# Side-chain replacements in a minibinder against a phosphoribosyltransferase domain

The target is a phosphoribosyltransferase domain-containing protein from Chloroflexota, and the sequence used may be one domain of it. The site spans two helical segments and nearby loops, with both nonpolar and charged side chains.

Target sequence: MRQEVLTWDDVDRLIGSLLPQFRGVFEAMIMITRGGIVPGGILSEALDIKHALTAAVDFPASEVTAAKLMALPEFLQFPEDRLLTGRRTLVVDDVWGSGRTITAVKSRVEAAGGLPELCVLHYNPSRTMFTKAWPTYYAAITDARIVYPWEIDRGGPEGVPAGAPQTN

Starting minibinder, 72 residues: DELKEILKAILKALEEYSKKNDSPEYKKAIELLKKMIKSDVSKEDLEELAEKIAKVNPIFNYMVDILENFIQ

Modelled complex:
């Protein structure tokens, strides 16, 4: 699969294309860790969203079949329901690859009585596992593996391998 | 059969959640799923299943979205 390496200028342009798509006030934001942290931080400031929250999701089974992807994820961390109930909530991740992570978060927000809308920088319709679900907001469509500037290896023991599977 | 494996995964999730929230909606969805796993599954069966699990708890909306792939 082709790989695209982005600069911070590229990220700035992606954010710039998202901002005019939003209407009204979001009362909360959920940044899906880790990929959603940087775009969510930028967007929470730009949209003046005071309740910037996080969700950490784990899919313990390896990605093999649609049945294994259907397993409910483990929410390692998720906001208390009272922070979401009745609130228009922007759910942010970097990429919609399979879409399973962000749609699972969507359903969990709905279970809390929240009103989620989904935002990513890149939408990959060639890799999505859904025929009737897609991001509410996206900056660009891609068919490539995206390497964001915050993913660049800065000297860990193994480094962050370019092309690591994106399961979100 | 991929669809049957999906139905089994949904059944497992419903059974786990029903232990905490036993209700007629859980029982109806579980009963339908058990029948569908044992038989040929029609499009109408899938539509009925999606409606039932959507009424159980919004946490299952994720699974409804997957089922929609087969209800074309």

The binder's first helix lies against target Ala66, Ala67, Met70 and Leu72. Its fourth helix and the preceding loop also reach the target helix around Ser107 and the loop around Phe130. All structures and outcomes here are computed rather than measured, with each effect on binding read from how a modelled interface scores.

## Ile6Lys/Phe60Tyr

Binder Ile6, in the first helix, rests on target Ala66, Ala67 and Met70, while binder loop residue Phe60 grazes target Leu72. Predicted binding is far weaker, and no reliable pose emerges. A charge on this nonpolar patch is a plausible cause, although the tyrosine may contribute.

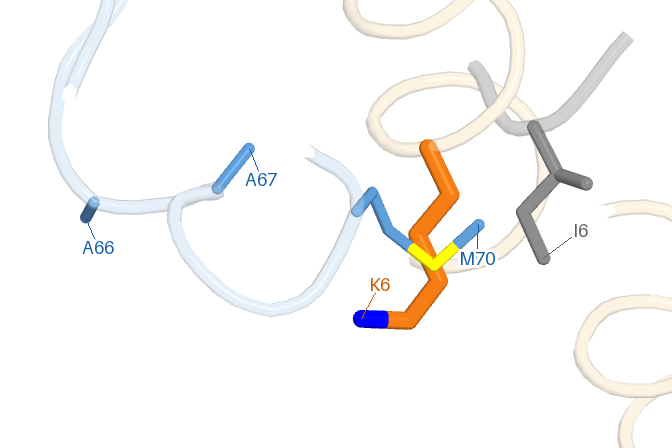
Ile6Lys beside target Ala66, Ala67 and Met70, with the old side chain gray, the new one orange and target residues blue. Throughout, dashed lines are the polar contacts of just the one model drawn; the discussion ignores those that don't recur across predictions.

## Tyr62Thr

Binder Tyr62, in the fourth helix, contacts target Met70, Arg100, Thr103, Ala104 and Phe130. It hydrogen-bonds to the backbone of target Leu69 and, through its own backbone, to target Ser107. The variant is a much poorer predicted binder and cannot be placed with confidence. Threonine is probably too short to fill the space the ring occupies.

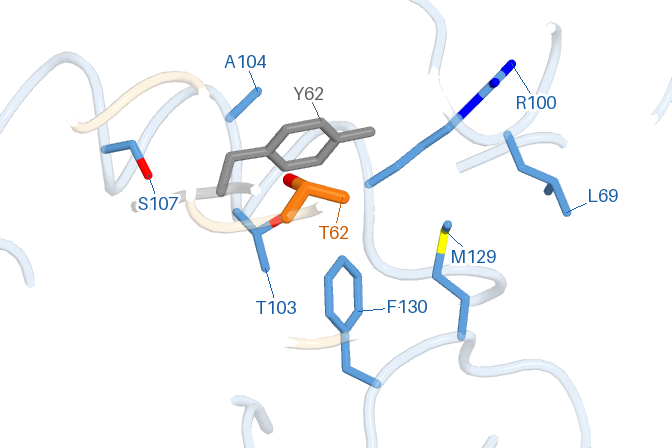
Tyr62Thr among target Leu69, Thr103, Ser107 and Phe130.

## Pro58Arg/Met63Ile

Binder Pro58, in the loop, meets target Glu110 and Ala111, and binder Met63, in the fourth helix, meets target Met70 and Leu72. The pair is expected to hurt, and its pose is uncertain. Losing proline's rigidity or putting a beta-branched residue in the helix could be responsible.

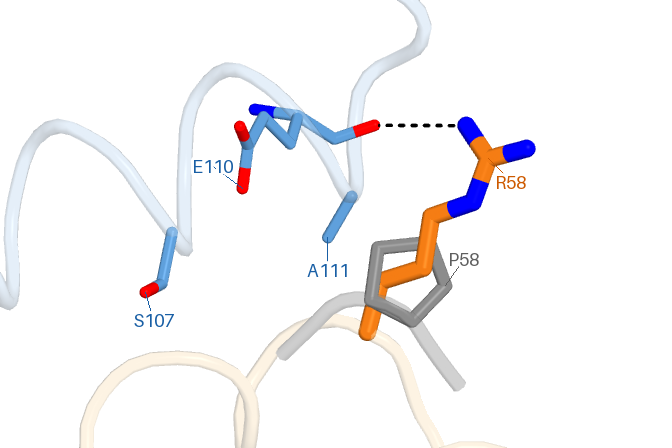
Pro58Arg near target Ser107, Glu110 and Ala111.

## Glu2Ile/Asn61Gln

Near the binder's N-terminus, Glu2 only brushes target Ala66, whereas Asn61 in its fourth helix hydrogen-bonds to target Glu110. Predicted affinity is far lower, with no dependable model of the complex. Glutamine's extra methylene may misalign the amide, but this step does not separate the two replacements.

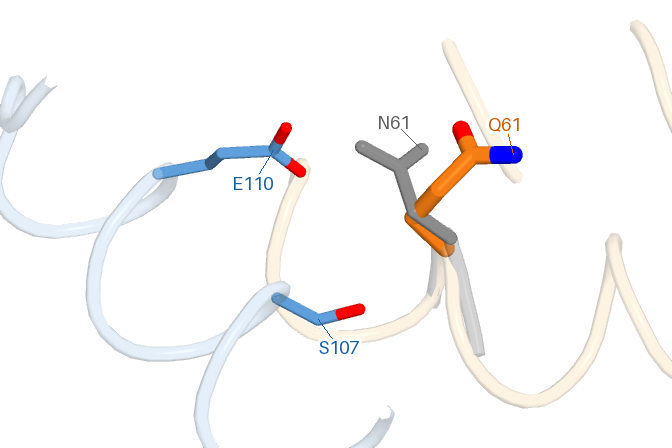
Asn61Gln with target Ser107 and Glu110.

## Glu68Asp

Binder Glu68, late in the fourth helix, forms a salt bridge with target Lys132. Predicted binding is essentially unchanged, so the starting sequence remains the best design so far. The shorter aspartate still touches the lysine but loses the bridge. A new hydrogen bond from the backbone of binder Ile71 to that lysine may compensate.

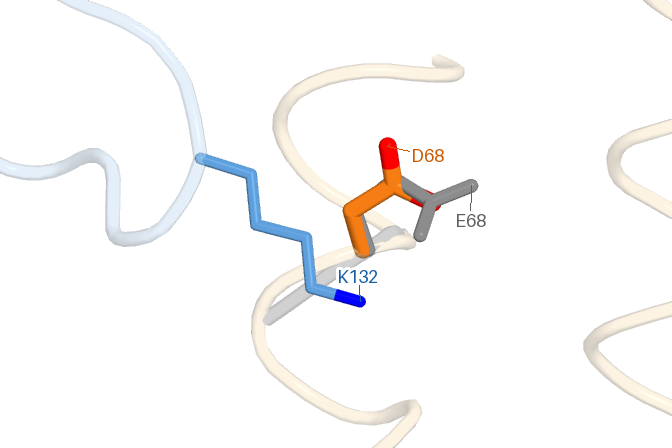
Glu68Asp next to target Lys132.

## Met63Thr/Ile66Leu

In the binder's fourth helix, Met63 lies on target Met70 and Leu72, and Ile66 on target Met70, Met129 and Phe130. This variant is a better predicted binder, and both replacements are carried forward.

Leu66 keeps the same partners, while Thr63 only skims target Leu72. Binder Ile59 and Phe60 now press against that leucine, and Ile59 also reaches target Phe75. Binder Tyr62 loses contact with target Met70, and binder Asn69 loses its hydrogen bonds to target Thr131. Closer nonpolar packing by the loop may outweigh these losses, though neither replacement can be credited alone.

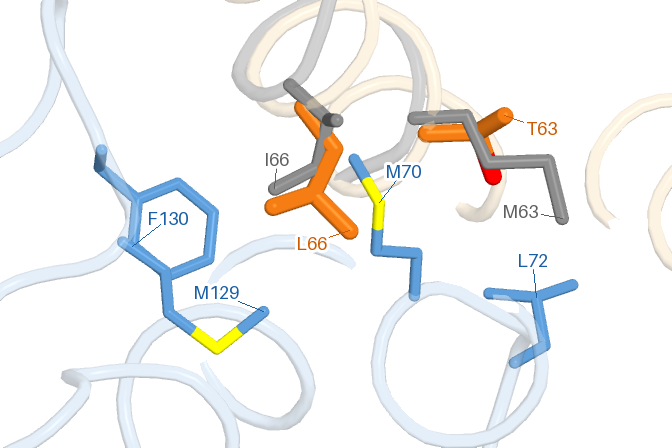
Met63Thr/Ile66Leu against target Met70, Leu72, Met129 and Phe130.

## Ala13Thr

Binder Ala13, in the first helix, touches target Leu72 in the starting design but has no consistent partner in the best design so far. Predicted affinity is higher with threonine, which is kept. The larger side chain reaches Leu72, and restoring this contact likely explains the gain.

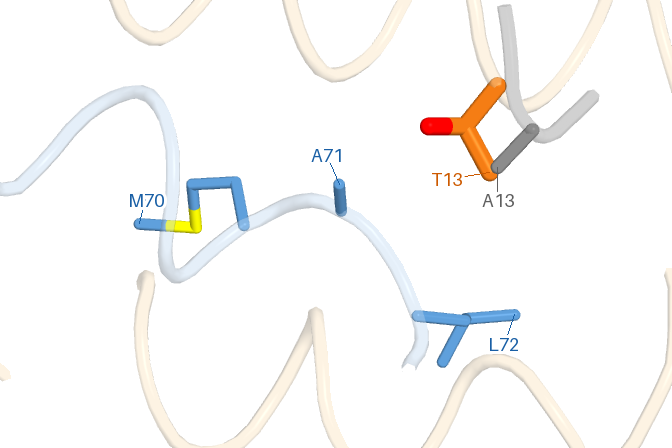
Ala13Thr beside target Met70, Ala71 and Leu72.

## Tyr62Trp

Binder Tyr62 now sits among target Leu72, Arg100, Thr103, Ala104 and Phe130, with its hydrogen bonds intact. The replacement is expected to hurt greatly, and the prediction settles on no clear pose. The bulkier indole, which also lacks tyrosine's hydroxyl, may not fit with the present neighboring side chains.

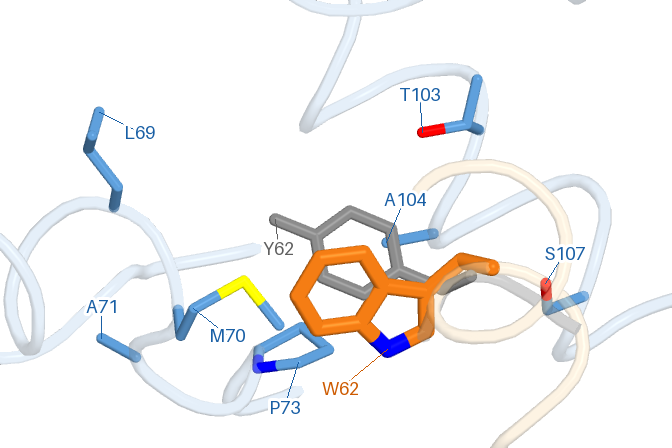
Tyr62Trp among target Leu69, Met70, Thr103 and Ser107.

## Ala9Gly

Binder Ala9, in the first helix, makes marginal contact with target Ala67 and Met70. Glycine is superior by the score and is retained. It only grazes Ala67, binder Ile6 loses its contact with that residue, and binder Tyr62 loses its hydrogen bond to the backbone of target Leu69. These contacts do not explain the improvement.

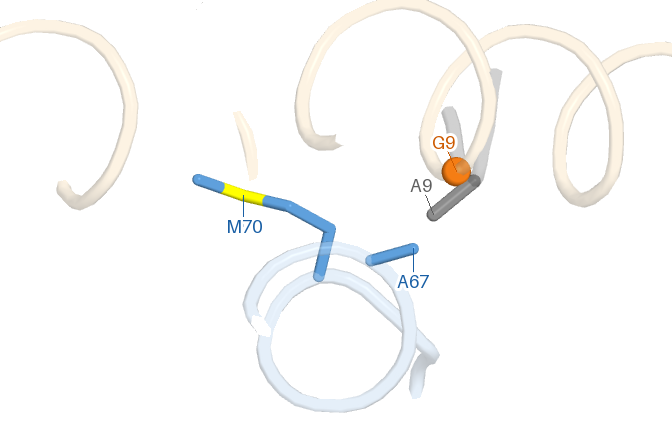
Ala9Gly near target Ala67 and Met70.

## Glu5Phe/Asn57Met/Ile59Phe

Binder Glu5, in the first helix, and Asn57, in the loop, lightly touch target Ala67 and Ala111, respectively. Binder Ile59 nestles against target Leu72, Phe75 and Arg108. Predicted binding is much weaker, and the placement is unreliable. A rigid ring may crowd the space that suits isoleucine, but any of the three replacements could contribute.

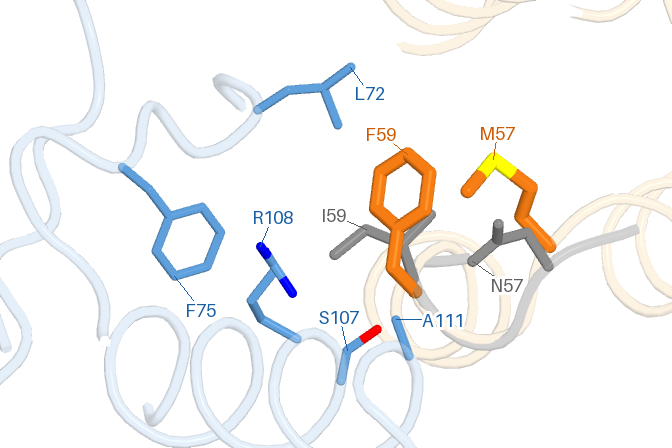
Asn57Met/Ile59Phe with target Leu72, Phe75, Arg108 and Ala111.

## Ser18Ala/Tyr62Trp

Binder Ser18, in the first helix, has no stable target contact. Binder Tyr62 touches target Phe59, Leu72, Arg100, Thr103, Ala104 and Phe130. The result is a far poorer predicted binder with no convincing pose. Alanine away from the interface apparently does nothing to accommodate the larger ring.

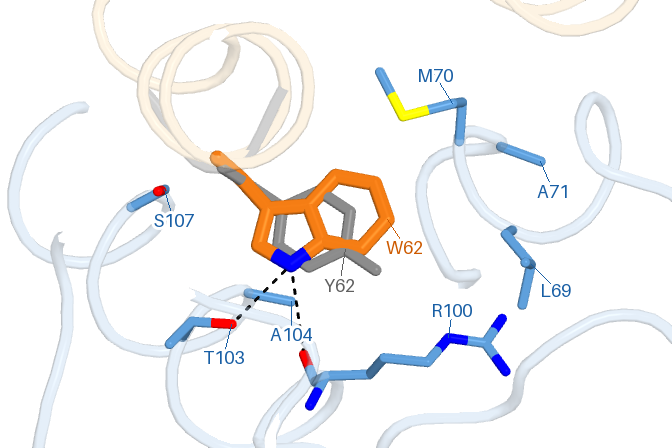
Tyr62Trp near target Met70, Arg100, Thr103 and Ala104.

## Tyr62Trp with Gly9 in place

Binder Tyr62 has the same partners as in the preceding step and is now replaced alone. Predicted affinity is far lower, and the binding geometry is unresolved. Since tyrosine already lacks its bond to target Leu69 here, poor fit in these surroundings is a likelier cause than loss of that bond.

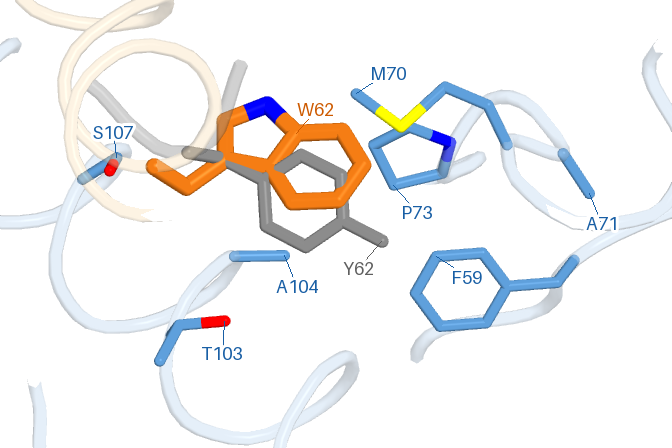
Tyr62Trp beside target Phe59, Met70, Pro73 and Thr103.

## Tyr17Leu

Binder Tyr17, in the first helix, leans on target Leu72. The leucine variant is far inferior by the score. Leu17 makes no lasting target contact, and binder Tyr62 loses target Phe59. The aromatic ring seems to provide reach that leucine lacks, despite being nonpolar.

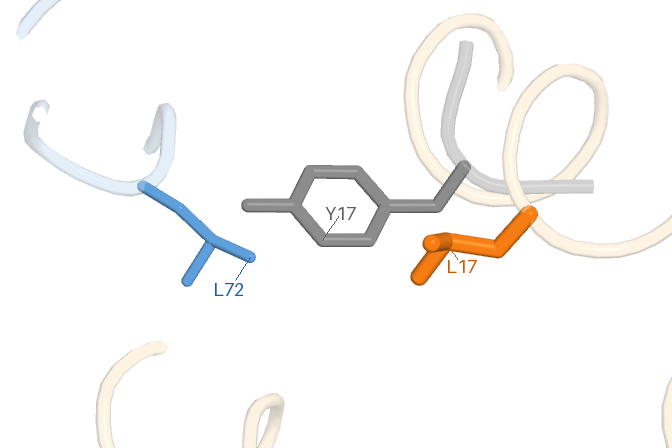
Tyr17Leu and target Leu72.

## Asp65Leu

Binder Asp65, in the fourth helix, rests against target Phe130. The replacement is expected neither to help nor to hurt, and it is not kept. Leucine retains that contact and adds target Ala133, suggesting that neither the charge nor extra nonpolar surface matters much here.

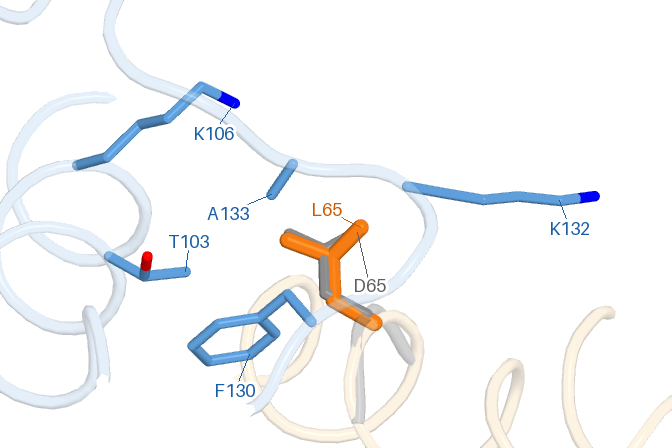
Asp65Leu near target Lys106, Phe130 and Ala133.

## Ile6Met/Tyr62Trp/Thr63Met

Binder Ile6 contacts target Ala66 and Met70, and binder Thr63 skims target Met70 and Leu72. Binder Tyr62 still lies among target Phe59, Leu72, Arg100, Thr103, Ala104 and Phe130. Predicted binding is stronger, and all three replacements are carried forward.

Trp62 lies against target Leu69, Met70, Ala71, Leu72 and Thr103, keeping the backbone hydrogen bond to target Ser107. Binder Met6 contacts target Met70, which binder Met63 only brushes. Binder Thr13 trades its contact with target Leu72 for a hydrogen bond to the Met70 backbone, and binder Asn69 gains contact with target Thr131.

Given how tryptophan fares in earlier steps, its fit appears to depend on context. One or both flexible methionines may let the indole settle along the target segment around Met70.

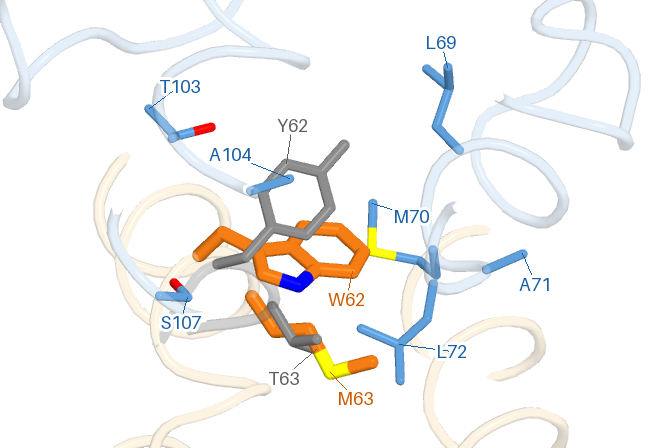
Tyr62Trp/Thr63Met against target Leu69, Met70, Ala71, Leu72 and Thr103.

## Met6Val/Ile10Lys

Binder Met6 and Ile10, a turn apart in the first helix, both cover target Met70. Predicted affinity is much lower, with no trustworthy pose. Valine shortens one nonpolar side chain and lysine brings a charge beside the target methionine, so either could disrupt the patch.

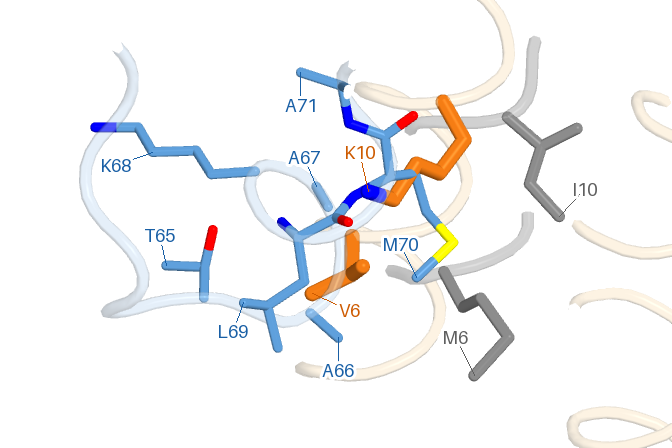
Met6Val/Ile10Lys laid onto the earlier design's pose, near target Ala66, Ala67 and Met70.

## The final design and what the predictions favor

The best design overall carries Ile6Met/Ala9Gly/Ala13Thr/Tyr62Trp/Ile66Leu, with position 63 back at methionine. It is a far better predicted binder than the start, and its interface is modelled with confidence.

Final sequence: DELKEMLKGILKTLEEYSKKNDSPEYKKAIELLKKMIKSDVSKEDLEELAEKIAKVNPIFNWMVDLLENFIQ

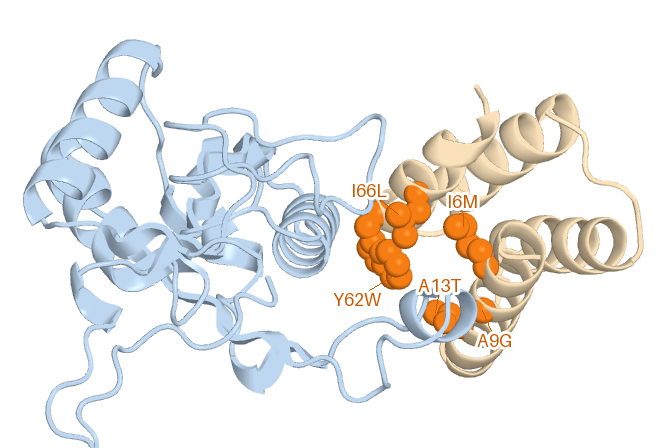
The final complex, with the target pale blue, the binder pale orange and side chains that differ from the start as orange spheres.

The predictions favor nonpolar cover for target Met70 and Leu72. Binder Met6, Ile10 and Leu66 surround the former, and binder Tyr17, Ile59 and Phe60 the latter. Binder position 62 calls for an aromatic ring: tyrosine, or tryptophan when accompanied by methionines at 6 and 63. Threonine is preferred to alanine at 13, as is glycine at 9, the latter for no evident reason.

Around this core, binder Asn61 hydrogen-bonds to target Glu110, and binder Asn69 to target Met129 and Thr131, though neither asparagine is tested alone. Binder positions 65 and 68 tolerate leucine and aspartate, respectively.

The predictions disfavor smaller, nonaromatic side chains at binder positions 17 and 62. Less certainly, because the replacements come in groups, they also disfavor lysine at 6 or 10, phenylalanine at 59 and glutamine at 61.